# Shaping a nanobody against Sb8

The starting design is a nanobody that sits across helices and neighbouring loops of its target, Sb8.

Target sequence: MPFPTLEQLKQQCRLDEDTTVEDDLLKTYAQAAIKRAENYLNRRLYEEAVPATDPDGLVVSDDVTLAIMLTVGYWYENREAQSIPMGFKALLEPYRYIPL

Starting design: QVQLQESGGGLVQAGGSLRLSCAASGSVSIIFDVDWDRQAPGKQRELVATIGPGGSTNYADSVKGRFTISRDNAKNTVYLQMNSLKPEDTAVYYCNARIWTPDILQGPYWGQGTQVTVSS

Computed backbone of the complex, before any changes:
């Protein structure tokens, strides 16, 4: 599953696909959500394959995609929020890298 | 097609400085997240510094206070200023970025790396 598209993010936020006024904001939220997910997972996220030089990476699964989309939708509706949505950690927990 | 090109590596004496550049070509969007990683021979690649689209930065503990990441959005270029270099900083330095094209987030794209060698 690739990272959410801008169209999917607009659907998550209940925005018209033809409206472009908030494209930069949605892109900013998506990248912030991806970085938050990477920090929590302690792993770099990849859309197709993990390169041999970064074996601790993770190919994005449906759970990770959902966590990103929920976070973007949450921040869009709660622009003063300083937190992540409920369930973010639960969706990502099975994929956390625990170093030896 | 998007390509990243690192430059600015080389041989430097301990205590010296280098400035690395990571330039993006073929992009029609501003580079959003850019990371600098490094890999020493026989070691795993490690994150050194990151800069977000709003300019927020984060650094590995081993480089805090010595390295500064910055970006010039007009040039689609990210810099890593490395001061007070130590032999332990010897590695190949890689940049990577995610880029919107324009409705699909792609990446991370990796550069080919630039060698930094710090002699005592």
């Amino acid at each position: 599953m690739p990272f959410p598209t801008l169209e999917q993010l607009k659907q998550q936020c209940r925005l018209d696909e033809d409206t472009t006024v908030e494209d930069d904001l949605l892109k900013t939220y998506a990248q912030a959500a991806i970085k938050r997910a990477e920090n929590y997972l302690n792993r770099r996220l990849y859309e197709e394959a993990v390169p041999a030089t970064d074996p601790d990476g993770l190919v994005v699964s449906d759970d990770v995609t959902l966590a990103i989309m929920l976070t973007v939708g949450y921040w869009y509706e709660n622009r003063e929020a300083q937190s992540i949505p409920m369930g973010f950690k639960a969706l990502l927990e099975p994929y956390r890298y625990i170093p030896l | 097609q998007v390509q990243l090109q690192e430059s600015g590596g080389g041989l430097v004496q301990a205590g010296g400085s280098l400035r690395l550049s990571c330039a993006a070509s073929g992009s029609v969007s501003i580079i959003f997240d850019v990371d600098w990683d490094r890999q020493a021979p026989g070691k795993q690649r490690e994150l050194v510094a990151t800069i977000g689209p709003g300019g927020s930065t984060n650094y590995a503990d081993s480089v805090k206070g010595r390295f500064t990441i910055s970006r010039d959005n007009a040039k689609n270029t990210v810099y890593l200023q490395m001061n007070s270099l130590k032999p332990e900083d010897t590695a190949v330095y890689y940049c990577n970025a995610r880029i919107w094209t324009p409705d699909i987030l792609q990446g991370p794209y990796w550069g080919q790396g630039t060698q930094v060698t710090v002699s005592s």

All structures and outcomes here are computed rather than measured, so read every binding effect as a prediction. Numbering runs sequentially along each chain, without an antibody scheme.

In the binder's CDR3, Trp100 lies against target Leu6, Lys27 and Ala30, Leu105 meets target Phe3, and Arg98 pairs with target Glu38. In CDR1, Phe32 rests on target Lys27 and Gln31, while Asp35 forms salt bridges with target Lys35 and Arg44. Framework residues also reach target Arg44 and Thr53.

Substitutions are always in the binder, and each mutant is compared with its parent, the best design so far.

## Mutant 1

Problem: How would you characterise the impact of p.Gln106His and p.Pro108Val on the bound state?

Solution: The modelled bound state is greatly destabilised. Binder Gln106 only grazes target Glu47, but binder Pro108 rests on target Tyr46. The mutant cannot be placed reliably, perhaps because CDR3 loses a restraining ring, though either substitution could be responsible.

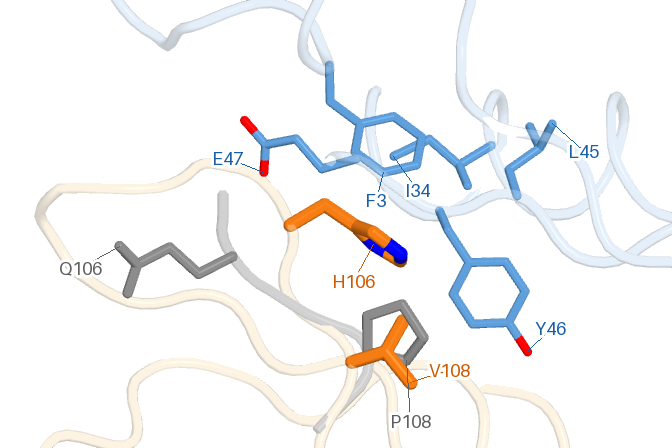
Substitutions p.Gln106His and p.Pro108Val (old side chains gray, new orange) with target Phe3, Tyr46 and Glu47 (blue). Here and below, any dashes link polar atoms that lie close in one sampled model; the description keeps to bonds found in a majority of the models.

## Mutant 2

Problem: Rank p.Arg98Leu with p.Leu105Phe against the parent: which binds more strongly?

Solution: The parent is predicted to bind far more strongly. Binder Arg98 pairs with target Glu38 and hydrogen-bonds to the target's Leu45 backbone; a leucine side chain can do neither. Phenylalanine also adds bulk beside target Phe3. No dependable pose emerges.

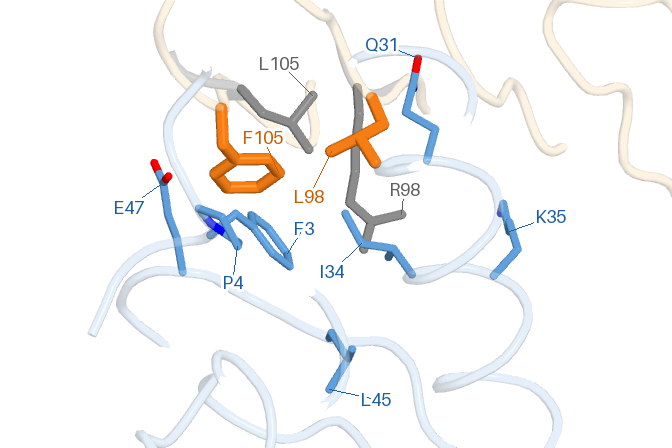
Substitutions p.Arg98Leu and p.Leu105Phe, overlaid on the parent's pose, with target Phe3, Lys35 and Leu45.

## Mutant 3

Problem: For binding, is p.Leu105Val with p.Pro108Ala an upgrade or a downgrade?

Solution: A large predicted downgrade. The parent's side chains cover target Phe3 and Tyr46, respectively. Smaller replacements may leave those rings poorly covered, although the mutant's placement is too uncertain to confirm this.

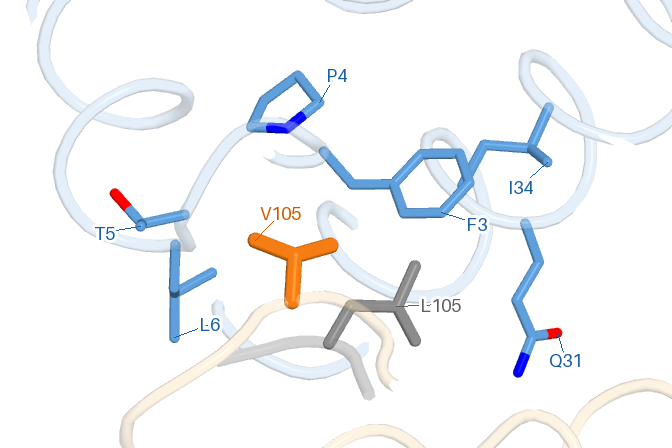
Substitution p.Leu105Val with target Phe3, Gln31 and Ile34.

## Mutant 4

Problem: Do p.Asn96Thr and p.Asp103Lys leave affinity intact?

Solution: No, predicted affinity actually increases, and this mutant becomes the parent. Like the aspartate, binder Lys103 touches target Leu6 and bonds to it backbone to backbone. Binder Thr96 gives up the asparagine's hydrogen bond to target Arg44, and binder Trp100 leaves target Ala30. These contacts do not explain the gain.

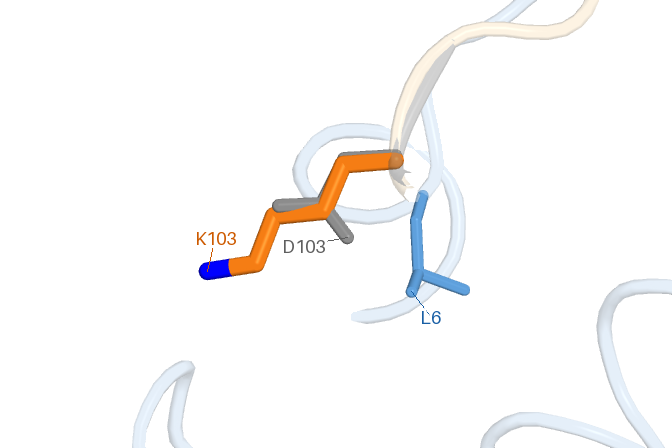
Substitution p.Asp103Lys with target Leu6.

## Mutant 5

Problem: Imagine the parent with only p.Trp100Thr and p.Lys103Gly added. How would its affinity compare?

Solution: Much lower computed affinity. Binder Trp100 lies against target Leu6 and Lys27 and hydrogen-bonds to target Gln31. Threonine probably cannot span that surface, while glycine may loosen the backbone that binds target Leu6. The mutant finds no convincing position.

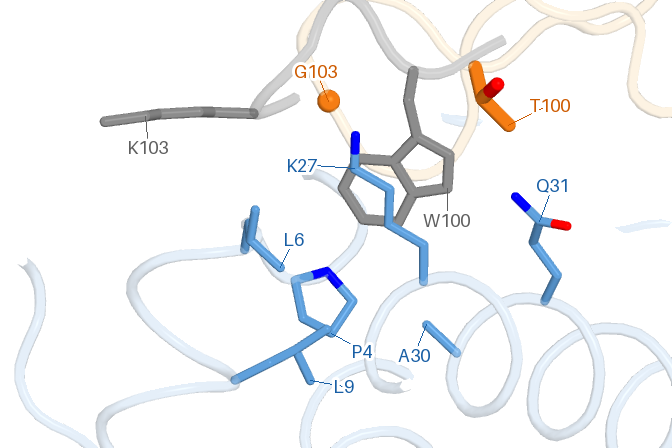
Substitutions p.Trp100Thr and p.Lys103Gly with target Leu6, Lys27 and Gln31.

## Mutant 6

Problem: What do p.Pro53Met and p.Lys103Ile do to the bound state?

Solution: It is strongly destabilised in the model, with no settled pose. In CDR2, Pro53 fits against target Thr28, Gln31 and Ala32, where a long methionine may lack room. Branched isoleucine could also disturb the backbone bond to target Leu6.

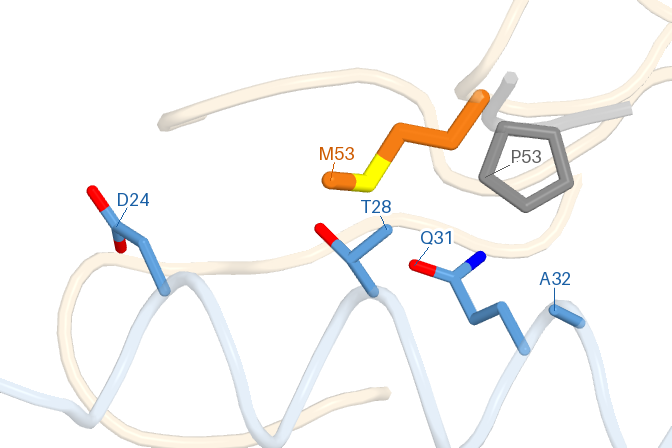
Substitution p.Pro53Met, overlaid on the parent's pose, with target Thr28, Gln31 and Ala32.

## Mutant 7

Problem: Which binds more strongly, the parent or p.Pro53Glu with p.Leu105Ala?

Solution: The parent, by a wide predicted margin. Glutamate brings a charge to the proline's place on the target helix, and alanine removes most of the side chain touching target Phe3 and Gln31. Either might explain why the mutant cannot be positioned reliably.

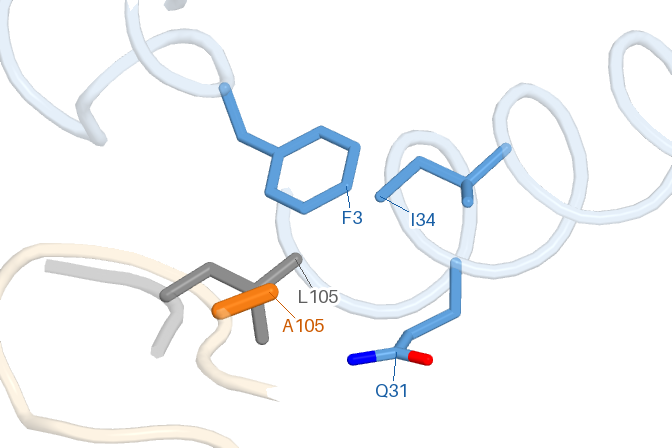
Substitution p.Leu105Ala with target Phe3, Gln31 and Ile34.

## Mutant 8

Problem: Is p.Asp35Tyr with p.Lys103Tyr an upgrade or a downgrade for binding?

Solution: A steep computed downgrade. Binder Asp35 pairs with target Lys35 and Arg44, despite lying near target Glu38. Bulky, neutral tyrosine cannot replace those salt bridges, which is a plausible cause. Without a trustworthy pose, the effect of binder Tyr103 beside target Leu6 is unknown.

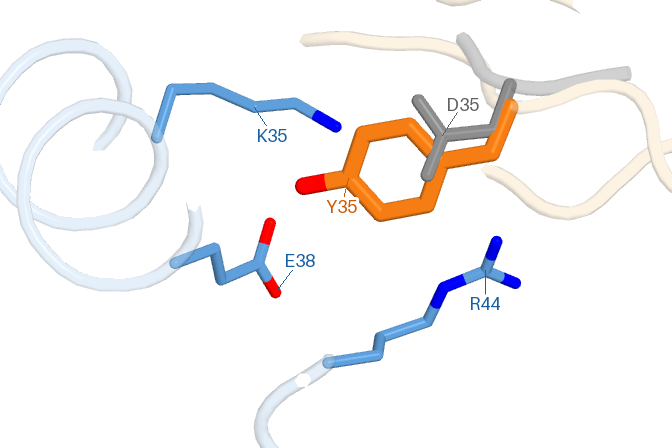
Substitution p.Asp35Tyr, overlaid on the parent's pose, with target Lys35, Glu38 and Arg44.

## Mutant 9

Problem: Is affinity unchanged by p.Pro108Tyr and p.Tyr109His?

Solution: No, predicted affinity rises, and both substitutions carry forward. Binder Tyr108 keeps the proline's contact with target Tyr46 and adds a hydrogen bond to target Arg44. Position 109 has no lasting contact before or after.

The pose also shifts. Binder Ser29 and Ile30 reach target Lys27, and binder Phe32 reaches target Ile34. Meanwhile, binder Asp33, Asp35 and Asp37 part from target Gln31, Lys35 and Arg44, respectively. A polar aromatic at 108 plausibly suits this site, but neither substitution is tested alone.

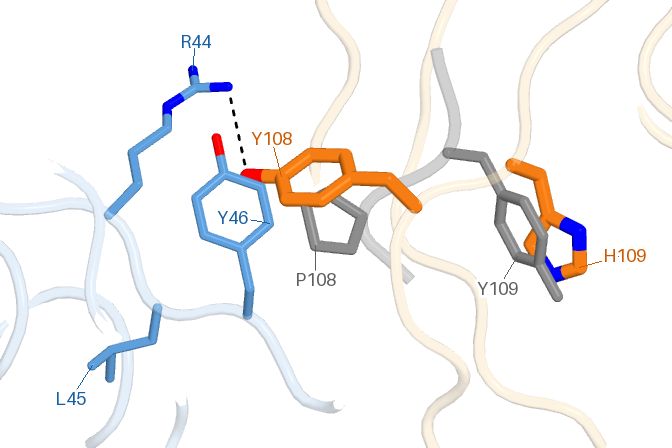
Substitutions p.Pro108Tyr and p.Tyr109His with target Arg44, Leu45 and Tyr46.

## Mutant 10

Problem: Suppose the parent acquires p.Ile30Ser and p.Phe32Lys. How would its affinity compare?

Solution: Far lower affinity is expected. Binder Ile30 leans on target Lys27, and binder Phe32 covers target Gln31, Ile34 and Lys35. The mutant's pose is unresolved, but serine offers less nonpolar surface, and lysine may be repelled by target Lys35.

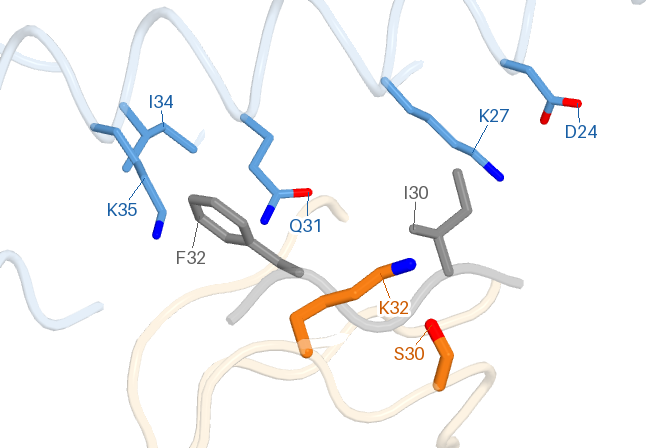
Substitutions p.Ile30Ser and p.Phe32Lys with target Lys27, Gln31, Ile34 and Lys35.

## Mutant 11

Problem: How do p.Ser29Gln and p.Pro102Thr affect the bound state?

Solution: They are predicted to destabilise it severely. Binder Ser29 and the backbone of binder Pro102 both hydrogen-bond to target Lys27. A longer glutamine and the loss of proline's rigidity could upset that arrangement; the model offers no credible replacement.

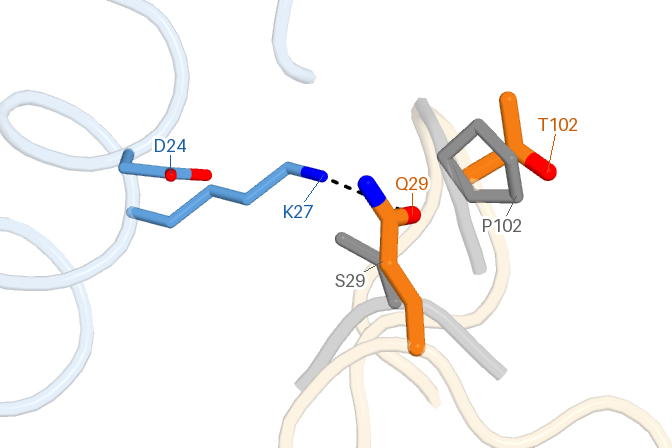
Substitutions p.Ser29Gln and p.Pro102Thr with target Asp24 and Lys27.

## Mutant 12

Problem: Rank p.Thr96Asn with p.Gly107Asp against the parent: which binds more strongly?

Solution: The mutant appears stronger in the model and becomes the parent. Where glycine only brushes target Glu47, binder Asp107 lies against target Tyr46 and Glu47 and hydrogen-bonds to the latter's backbone. This probably outweighs having like charges close together. Position 96 returns to asparagine, with no persistent contact in either form.

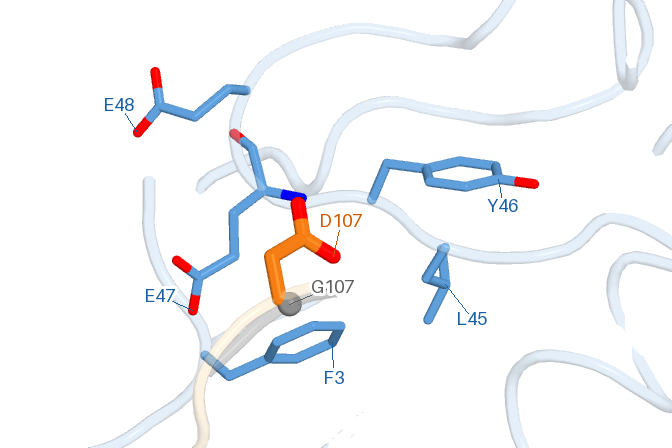
Substitution p.Gly107Asp with target Tyr46, Glu47 and Glu48.

## Mutant 13

Problem: For binding, is p.Arg98Gln with p.Gln106Arg an upgrade or a downgrade?

Solution: A major predicted downgrade, with no clear pose. Glutamine at 98 might still bond to the target's Leu45 backbone, but it cannot form the salt bridge with target Glu38. Binder Gln106 has no stable contact to lose, yet arginine there may carry its own cost.

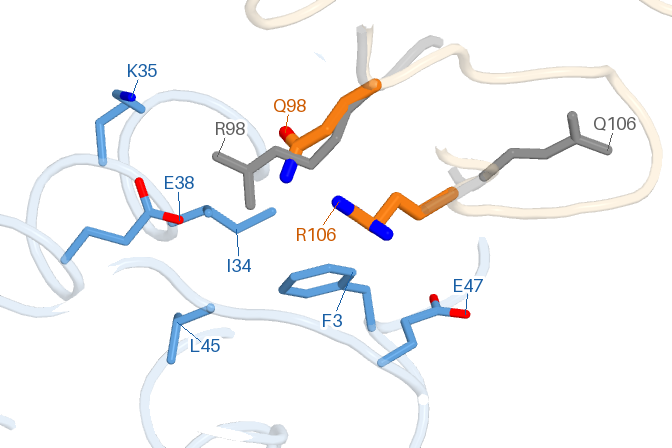
Substitutions p.Arg98Gln and p.Gln106Arg, overlaid on the parent's pose, with target Glu38, Leu45 and Glu47.

## Mutant 14

Problem: Do p.Gly54Asp and p.Ile104Lys leave affinity intact?

Solution: Yes, computed affinity is about the same, and the parent stays. Neither original residue holds the target steadily, nor does binder Asp54. Binder Lys104 gains a salt bridge with target Glu47 without net benefit, perhaps because water competes for those charges.

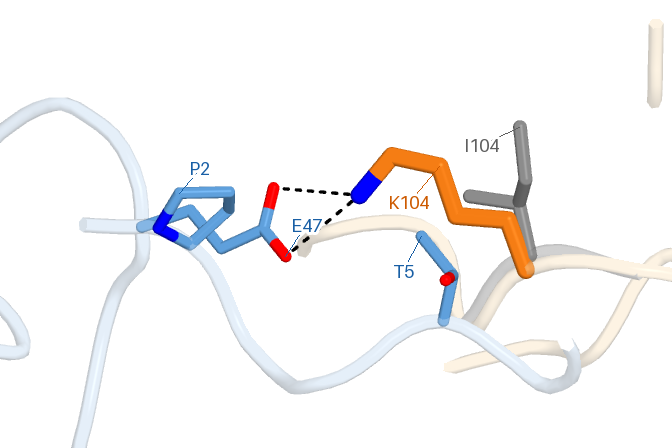
Substitution p.Ile104Lys with target Pro2, Thr5 and Glu47.

## Mutant 15

Problem: Imagine a binder differing from the parent only by p.Ile104Lys and p.Asp107Gly. How would its affinity compare?

Solution: Lower predicted affinity. Here binder Lys104 merely skims target Thr5, and glycine surrenders the aspartate's hold on target Tyr46 and Glu47. Binder Ile30 and Pro102 also lose target Lys27. Since the lysine is tolerated in mutant 14, removing the aspartate is the likelier cause.

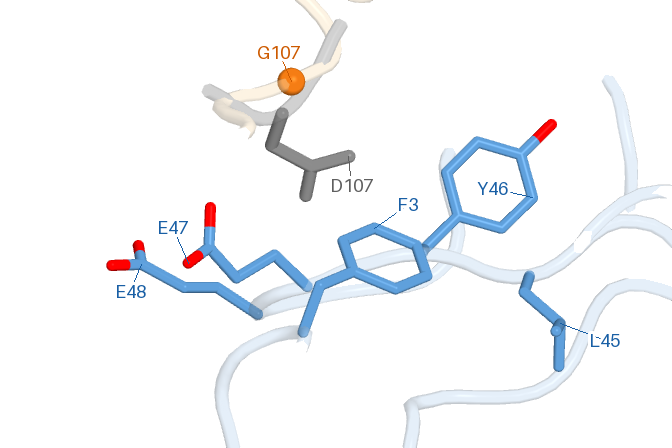
Substitution p.Asp107Gly with target Tyr46, Glu47 and Glu48.

## Mutant 16

Problem: How would you characterise the impact of p.Leu105Phe and p.Gln106Arg on the bound state?

Solution: The computed bound state is greatly destabilised. Binder Phe105 keeps target Phe3 and adds target Ile34, while binder Arg106 gains a salt bridge with target Glu47. Elsewhere, binder Asp33 pairs with target Arg44, and binder Trp100 reaches target Leu6 and Leu9.

However, that tryptophan loses its hydrogen bond to target Gln31, and binder Asp107 no longer rests against target Tyr46 and Glu47. The larger side chains may displace interactions worth more than those they add.

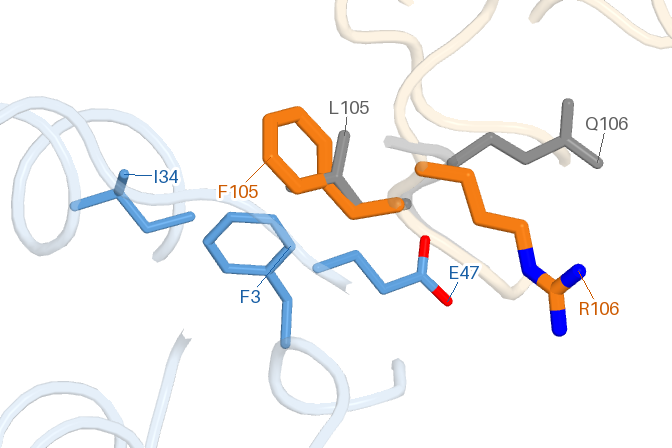
Substitutions p.Leu105Phe and p.Gln106Arg with target Phe3, Ile34 and Glu47.

## Mutant 17

Problem: Which binds more strongly, the parent or p.Asp35Arg with p.Asp107Met?

Solution: The parent is predicted to be far stronger. Arginine at 35 would face target Arg44 with a like charge in place of a salt bridge, and methionine's side chain cannot reproduce the bond to the target's Glu47 backbone. Both explanations are inferences, as the mutant's placement is uncertain.

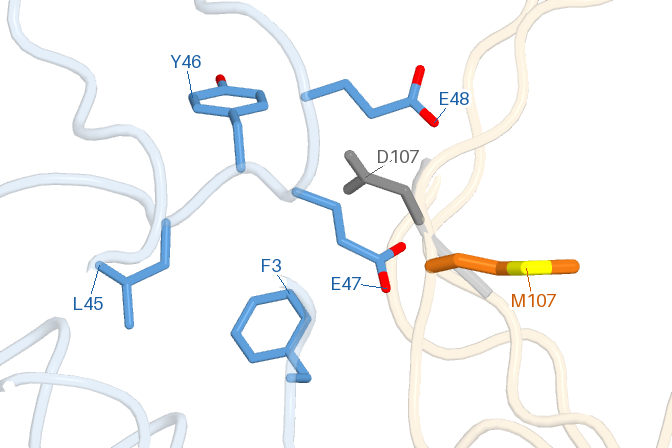
Substitution p.Asp107Met with target Tyr46, Glu47 and Glu48.

## The resulting design

Mutant 12 is the best overall: QVQLQESGGGLVQAGGSLRLSCAASGSVSIIFDVDWDRQAPGKQRELVATIGPGGSTNYADSVKGRFTISRDNAKNTVYLQMNSLKPEDTAVYYCNARIWTPKILQDYHWGQGTQVTVSS

It carries p.Asp103Lys, p.Gly107Asp, p.Pro108Tyr and p.Tyr109His. It is predicted to bind far better than the starting design, and its interface is modelled with confidence.

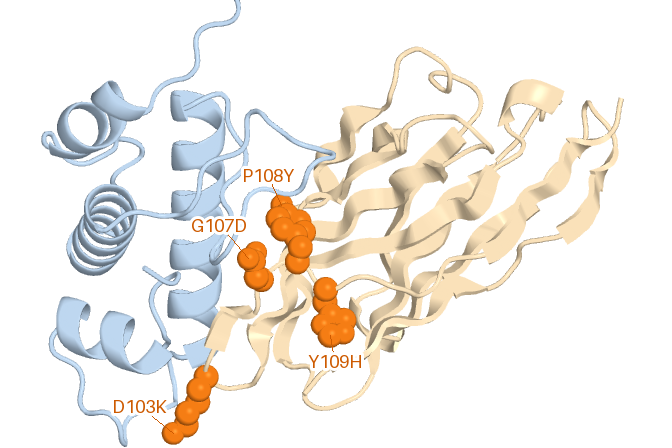
The whole final complex, with the target pale blue, the binder pale orange and side chains that differ from the start as orange spheres.

## What Sb8 wants from a binder

Because substitutions come in pairs, preferences at single positions remain inferences. Along the target helix from Lys27 to Lys35, the predictions favour nonpolar cover from binder Ile30, Phe32 and Trp100, with binder Ser29 and the Pro102 backbone hydrogen-bonding to target Lys27. They also favour keeping proline at binder position 53 and a mid-sized leucine at 105, against target Phe3.

Among the charges, they favour binder Arg98 opposite target Glu38 and binder Asp35 opposite target Arg44. The target loop from Arg44 to Glu47 appears to suit a short hydrogen-bond acceptor at binder position 107 and a polar aromatic at 108. Binder position 103 holds target Leu6 through its backbone, with lysine there in the best design.

The predictions argue against neutralising or reversing the charge pairs, shrinking the nonpolar side chains, or enlarging binder positions 105 and 106 together, even when that creates new contacts.